# Reading a minibinder's interface with an N-acetyltransferase

The target was a RimJ/RimL family protein N-acetyltransferase from Sporolactobacillus.

Target sequence: MDATNLQSRVLVLTPLSIDDLMRIKNKESDRMEIQLDSETISESFRAAIIKKINKMNEISEELHPWYTYWIIVDRATMKGIGLIGFKGSPDENGYSEIGYGMSPNFRRKGLMTEAVNTLMEWARLNSNCKGIIAHALKTNSGSIKVLKNCGFQFVNSEELESVYVHKFI

Starting binder sequence: MSEETKRRMRETLGIVLKALKRHGVEINEETVKNALALMGETWQERGDYAHAAVARMILYEMNIPEIVESLRAQ

Every structure and binding outcome described here was computed, and none was measured.

## The two binder helices and the target's E159–E161 stretch

With M39->A and W43->Y, the first candidate was predicted to grip the target about as well as the starting design, which remained the baseline. Both positions sat in the binder's second helix. M39 had rested against the target's E159 and L160, which the short alanine only grazed, while tyrosine kept tryptophan's contact with E159. Binder T42 also gained hydrogen bonds to target K138 and the backbone of E159, perhaps offsetting the lost packing.

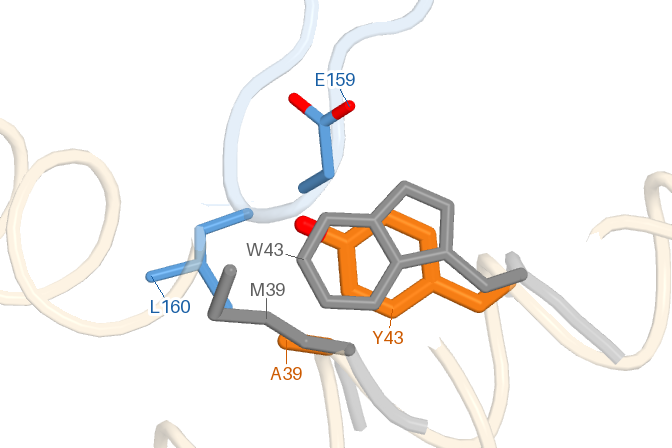
M39->A and W43->Y beside target E159 and L160, with old side chains in gray, new ones in orange and target residues in blue. These views use one predicted model apiece and draw its polar contacts as dashes; the text counts only contacts that most of the models share.

I'd call the next pair, A19->K and R22->F, a heavy loser for predicted binding. In the binder's first helix, A19 had fitted against target L160 and E161, while R22 formed salt bridges with target E97 and E161 and a hydrogen bond with H135. The candidate could not be placed reliably on the target. Crowding at position 19 and loss of charge at 22 were both plausible causes, but their effects could not be separated.

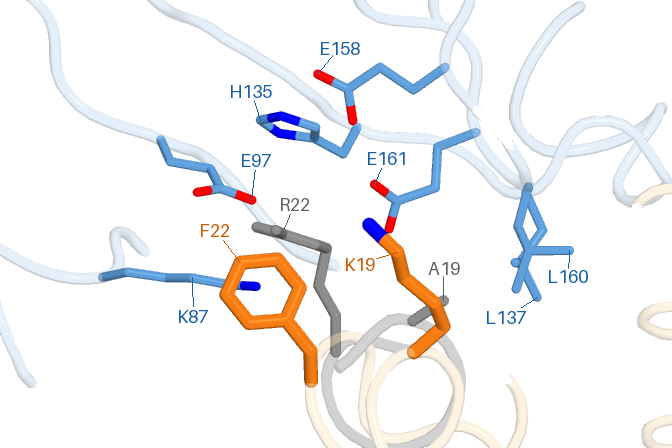
A19->K and R22->F with target K87, E97, H135, L137, E158, L160 and E161.

H23->K, also in the first helix, rendered the binder far less potent in the prediction. The histidine had nestled against target H135, A136 and L137 and hydrogen-bonded to E161. With lysine, no trustworthy binding arrangement emerged. A positive charge near a glutamate can look attractive, but a flexible lysine probably could not replace a compact ring that supplied both shape and a directed hydrogen bond.

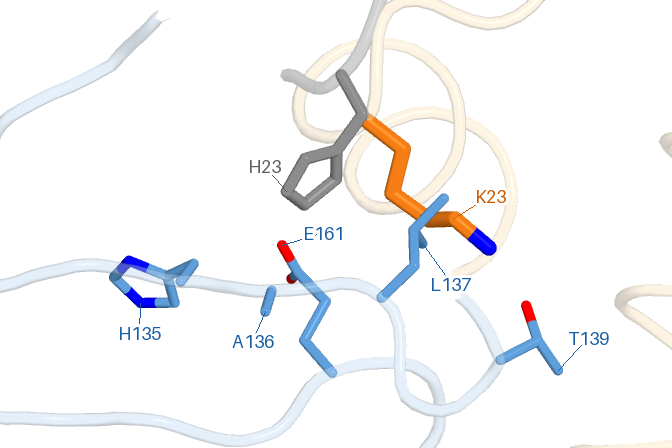
H23->K laid onto the earlier design's pose, with target H135, A136, L137, T139 and E161.

Predicted affinity after I15->V and V16->N was reduced. In the first helix, I15 had leaned on target E159 and L160, whereas valine, one carbon smaller, held no consistent contact. Position 16 went from brushing target L160 to resting on E159. Binder T42 gained its hydrogen bonds again, but R22 lost its hold on target E97 and H135. The pair may have shifted how the helix sat, at a cost farther along it.

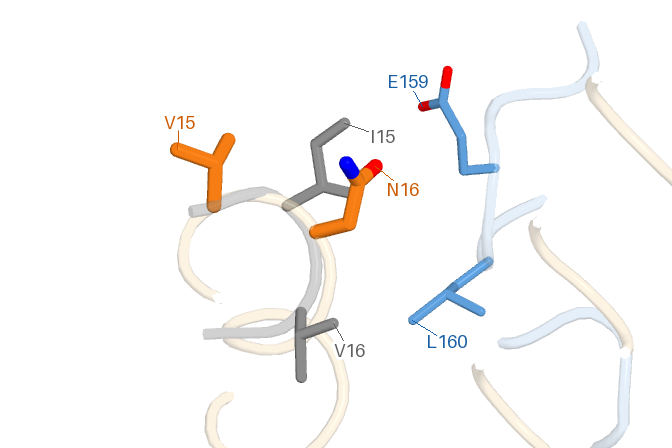
I15->V and V16->N near target E159 and L160.

Relative to the baseline, L38->A was predicted to favor complex formation. This second-helix leucine had pressed on target L160, while alanine only skimmed T139, E159 and L160. Binder I15 also lost contact with L160, but T42 gained hydrogen bonds to target K138 and the E159 backbone, and binder R46 no longer sat near the like charge of K138. Removing bulk may have let the helix settle into a better polar fit. L38->A was carried forward into the new baseline.

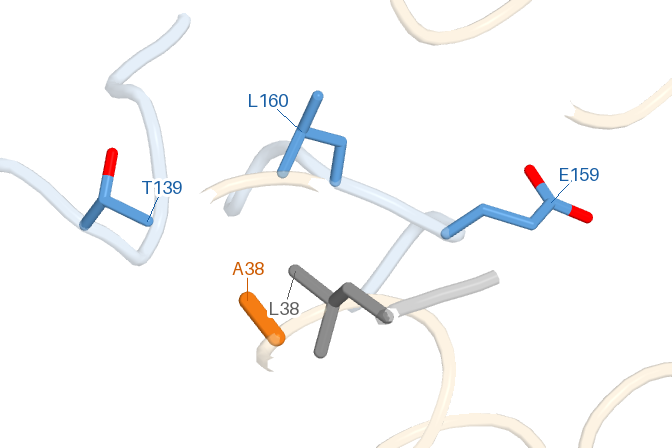
L38->A with target T139, E159 and L160.

## The binder's arginines and the target's glutamates

Modeling suggested that, upon V16->R and R46->K, the binder lost a great deal of affinity. V16 had made only glancing contact with target L160, but R46, in the second helix, had formed a salt bridge with target E159 and a hydrogen bond to the backbone of S157. The candidate had no dependable docked structure. Lysine keeps arginine's charge without its reach or its broad hydrogen-bonding head, though the large new residue at 16 could equally have been responsible.

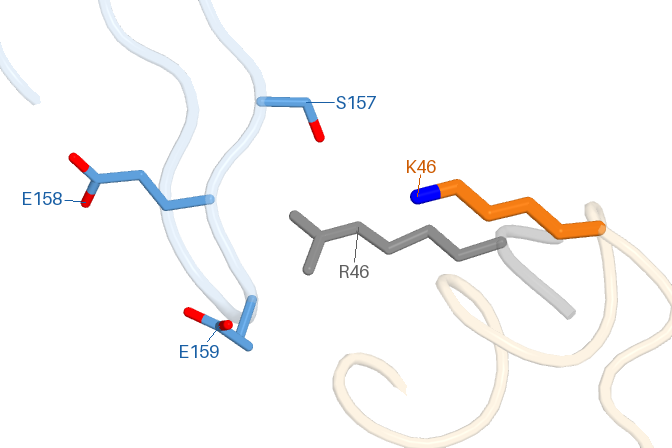
R46->K laid onto the earlier design's pose, with target S157, E158 and E159.

With R22->Q, the binder was predicted to grip the target far worse. Arginine had bridged target E97 and E161 and hydrogen-bonded to H135, despite lying near the positive K87. Neutral glutamine merely grazed K87. Relief from that repulsion was apparently worth much less than the interactions given up.

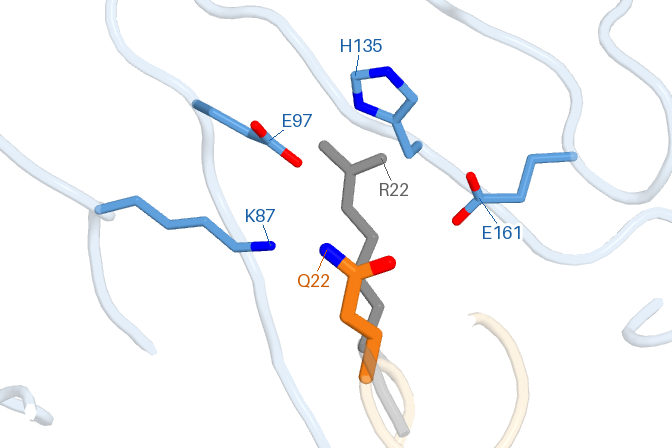
R22->Q among target K87, E97, H135 and E161.

## The binder's loop and its flanking helices

I'd call G24->F a winner for predicted binding. In the loop after the binder's first helix, glycine had scarcely reached target S42 and S44. Phenylalanine lay against target S44, F45, A48 and Y69, and its backbone hydrogen-bonded to S44. The ring probably helped by covering a partly aromatic patch that glycine, having no side chain, could not use. The baseline now carried L38->A and G24->F.

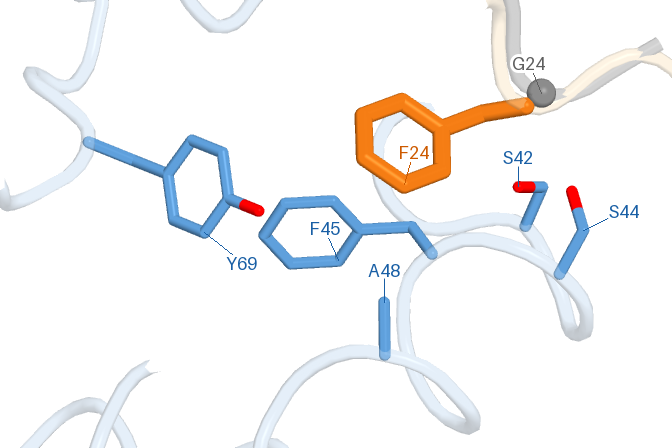
G24->F with target S42, S44, F45, A48 and Y69.

R22->N together with A38->N rendered the binder less potent in the model. Asparagine at 22 hydrogen-bonded to target K87 and E161, replacing arginine's two salt bridges and its contact with H135. Asparagine at 38 only skimmed target T139 and L160, and binder T42 stopped packing against E159. Trading charged pairs for neutral hydrogen bonds may have cost affinity, but neither change was tested alone.

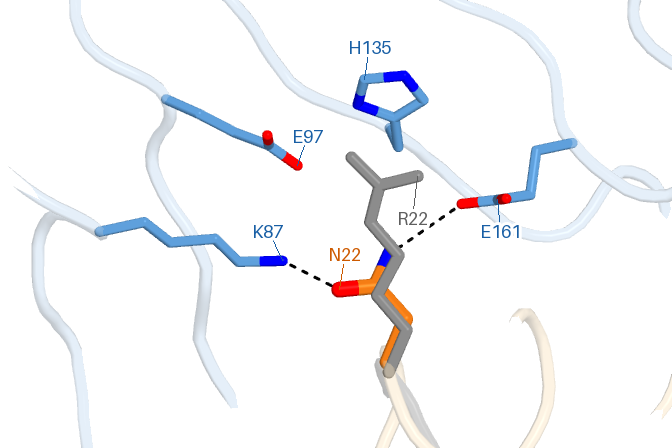
R22->N among target K87, E97, H135 and E161.

Computed affinity after F24->R was reduced. Arginine still lay against target F45 and made a hydrogen bond to Y69, but the packing with S44, A48 and Y69 disappeared, as did the backbone hydrogen bond to S44. This patch seemed to prefer broad coverage by a nonpolar ring to a long chain with a charged tip.

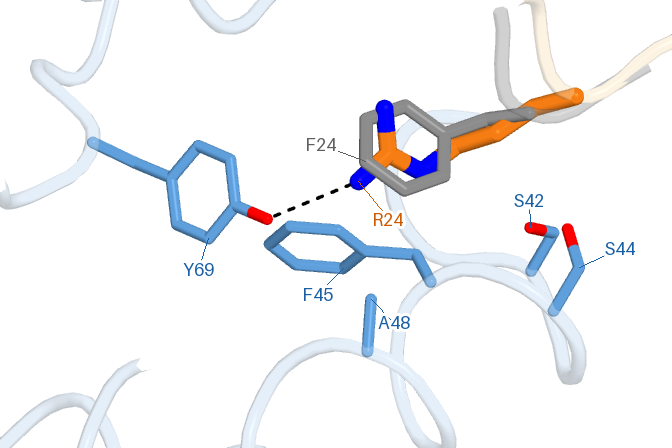
F24->R with target S42, S44, F45, A48 and Y69.

Relative to the baseline, A35->H seemed to disfavor complex formation in the prediction. This second-helix alanine had sat against target L160. Histidine kept that contact and added a hydrogen bond to target T139. However, binder T42 lost its bond to target K138 and its packing on E159, and binder R46 came near K138 again. The larger side chain may have displaced the helix, so that one new bond cost several existing interactions.

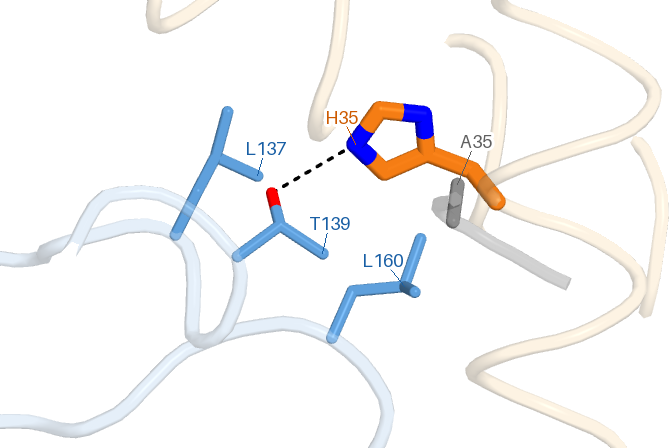
A35->H beside target L137, T139 and L160.

Modeling suggested that, upon R22->Q in the baseline containing F24, the binder retained about the same affinity. As before, the salt bridges to target E97 and E161 and the bond to H135 vanished, leaving glutamine in faint contact with K87 and E161. The same change had been very costly earlier, and the two baselines differed only at position 24. The phenylalanine's extra foothold probably made the binder less dependent on its arginine. The baseline kept R22.

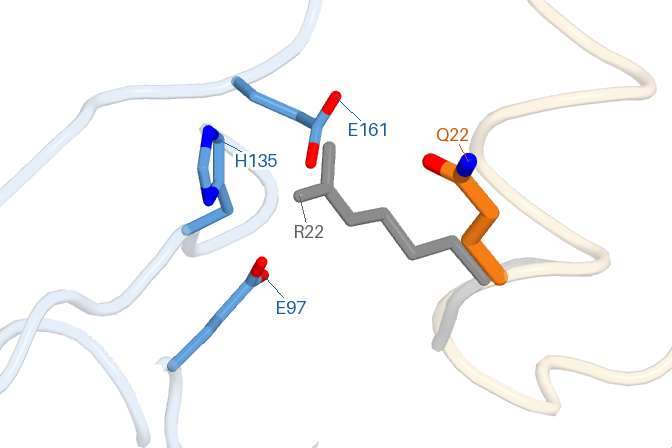
R22->Q with target E97, H135 and E161.

With V25->H, the binder's modeled grip on the target was far worse. Valine and histidine at this loop position both only brushed target S44 and L137. Elsewhere, binder R22 gained packing against target E161, and binder R46 approached the like charge of K138. These small differences did not explain so large a loss.

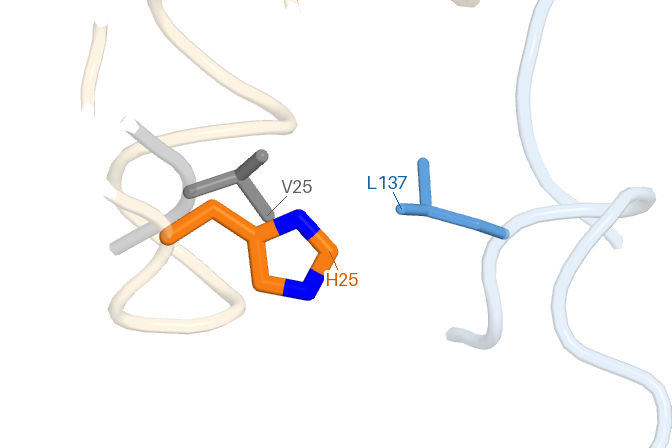
V25->H beside target L137.

## The helix faces around the target's S157–L160 stretch

I'd call L20->F with W43->Y a winner for predicted binding. In the first helix, position 20 went from light contact with target L137 to light contact with S44 and L160. In the second, tyrosine rested on target E159 as tryptophan had. The contacts offered no clear reason for the gain. W43->Y had appeared in a neutral pair earlier, but never alone, so neither change could take the credit. Both joined the baseline.

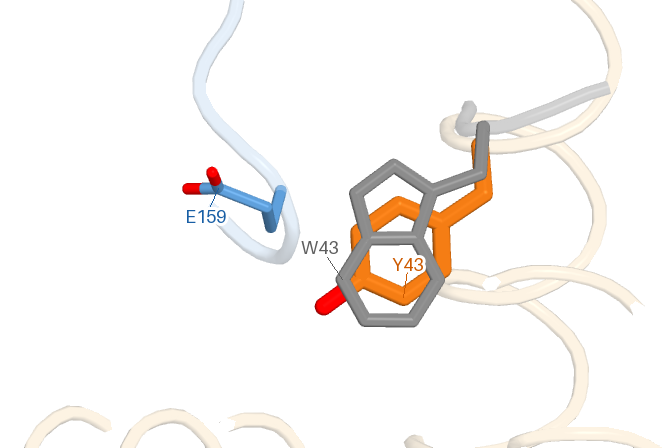
W43->Y beside target E159.

R46->P rendered the binder far less potent in the prediction. The salt bridge to target E159 and the hydrogen bond to the S157 backbone were gone, and proline made no lasting contact. Binder T42 also let go of target K138 and E159, and new hydrogen bonds from binder E26 to target S44 did not compensate. Proline lacks the backbone NH that helices use, so it may have distorted the second helix as well as removing a charge.

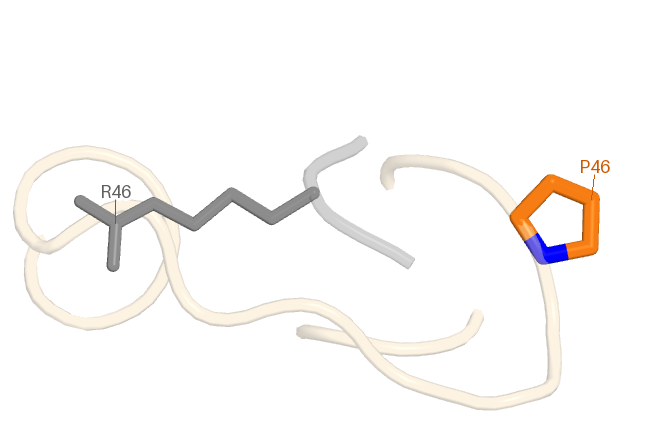
R46->P, with the old binder laid onto the new pose and no target residues drawn.

Predicted affinity after A35->V was sharply reduced. Valine sat against target L160 just as alanine had, and binder V25 and E26 even gained hydrogen bonds to target S44, so the contacts alone did not account for the result. Since histidine had also fared worse here, a reasonable inference was that the position had room only for a small residue. Valine's branching next to the backbone also suits helices less well.

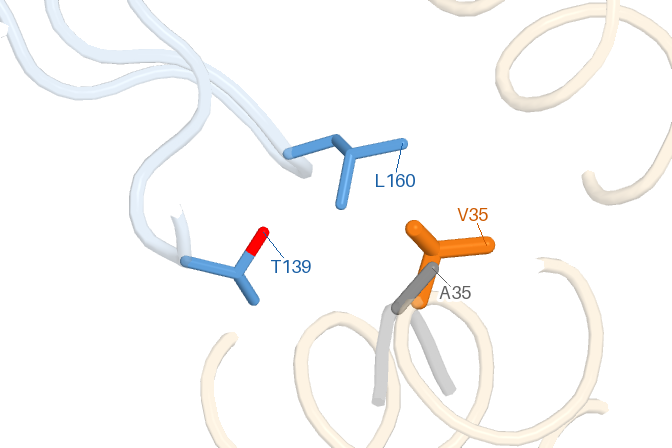
A35->V with target T139 and L160.

Relative to the baseline, F20->V with A38->D was predicted to disfavor complex formation. Valine lost phenylalanine's light contacts with target S44 and L160, and aspartate only grazed T139 and L160. Binder I15 regained target L160, but T42 lost its packing on E159 and R22 came near the positive K87. An acid close to target E159 may have been unwelcome, although the smaller residue at 20 could also have mattered.

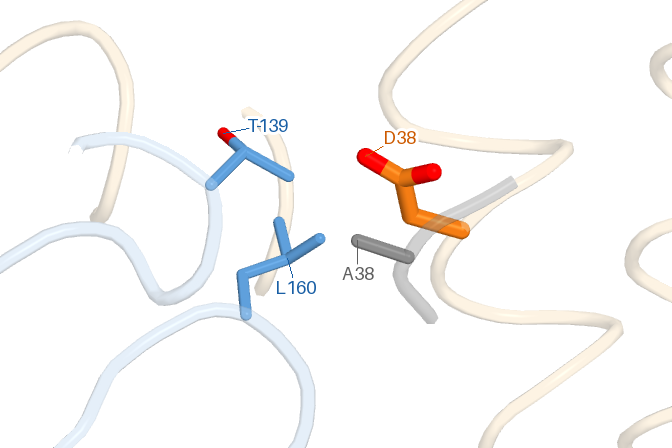
A38->D beside target T139 and L160.

## The whole interface

The best design carried L20->F, G24->F, L38->A and W43->Y. It was predicted to bind far better than the starting design, and its interface was modeled with confidence.

Final binder sequence: MSEETKRRMRETLGIVLKAFKRHFVEINEETVKNALAAMGETYQERGDYAHAAVARMILYEMNIPEIVESLRAQ

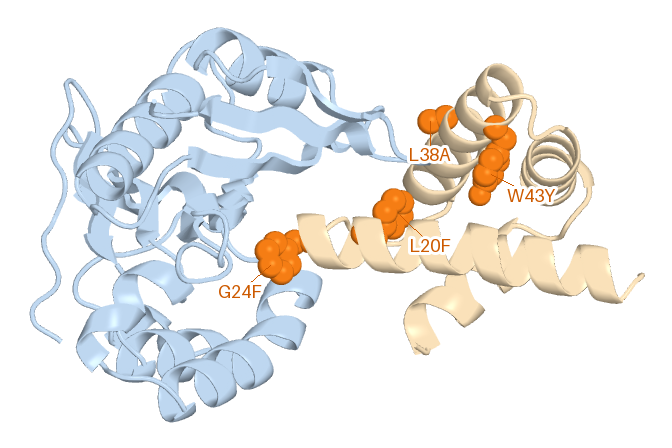
The final complex, with the target in pale blue, the binder in pale orange and the side chains that differ from the start as orange spheres.

The predictions favored a close fit of both binder helices around the target's E159 and L160. Binder I15, M39 and an aromatic residue at 43 supplied packing, alongside alanines at 19, 35 and 38. Single changes supported a small side chain at 35 and 38, whereas the evidence at 19 came only from a pair.

Around that center, the models favored specific polar partners. Binder H23 fitted its ring against target H135, A136 and L137 while bonding to E161. Binder T42 bonded to target K138 and the E159 backbone, and R46 reached E159 and the S157 backbone. Arginine at 22 paired with target E97 and E161, though glutamine was tolerated once the loop carried F24. At 24, the predictions preferred an aromatic ring against target F45 and Y69 over either glycine or arginine.

The predictions argued against lysine at 23, histidine at 25, added bulk at 35 and proline at 46. They also favored judging each change across the whole interface, because a new local contact could come with losses elsewhere, and a smaller side chain could improve the overall fit.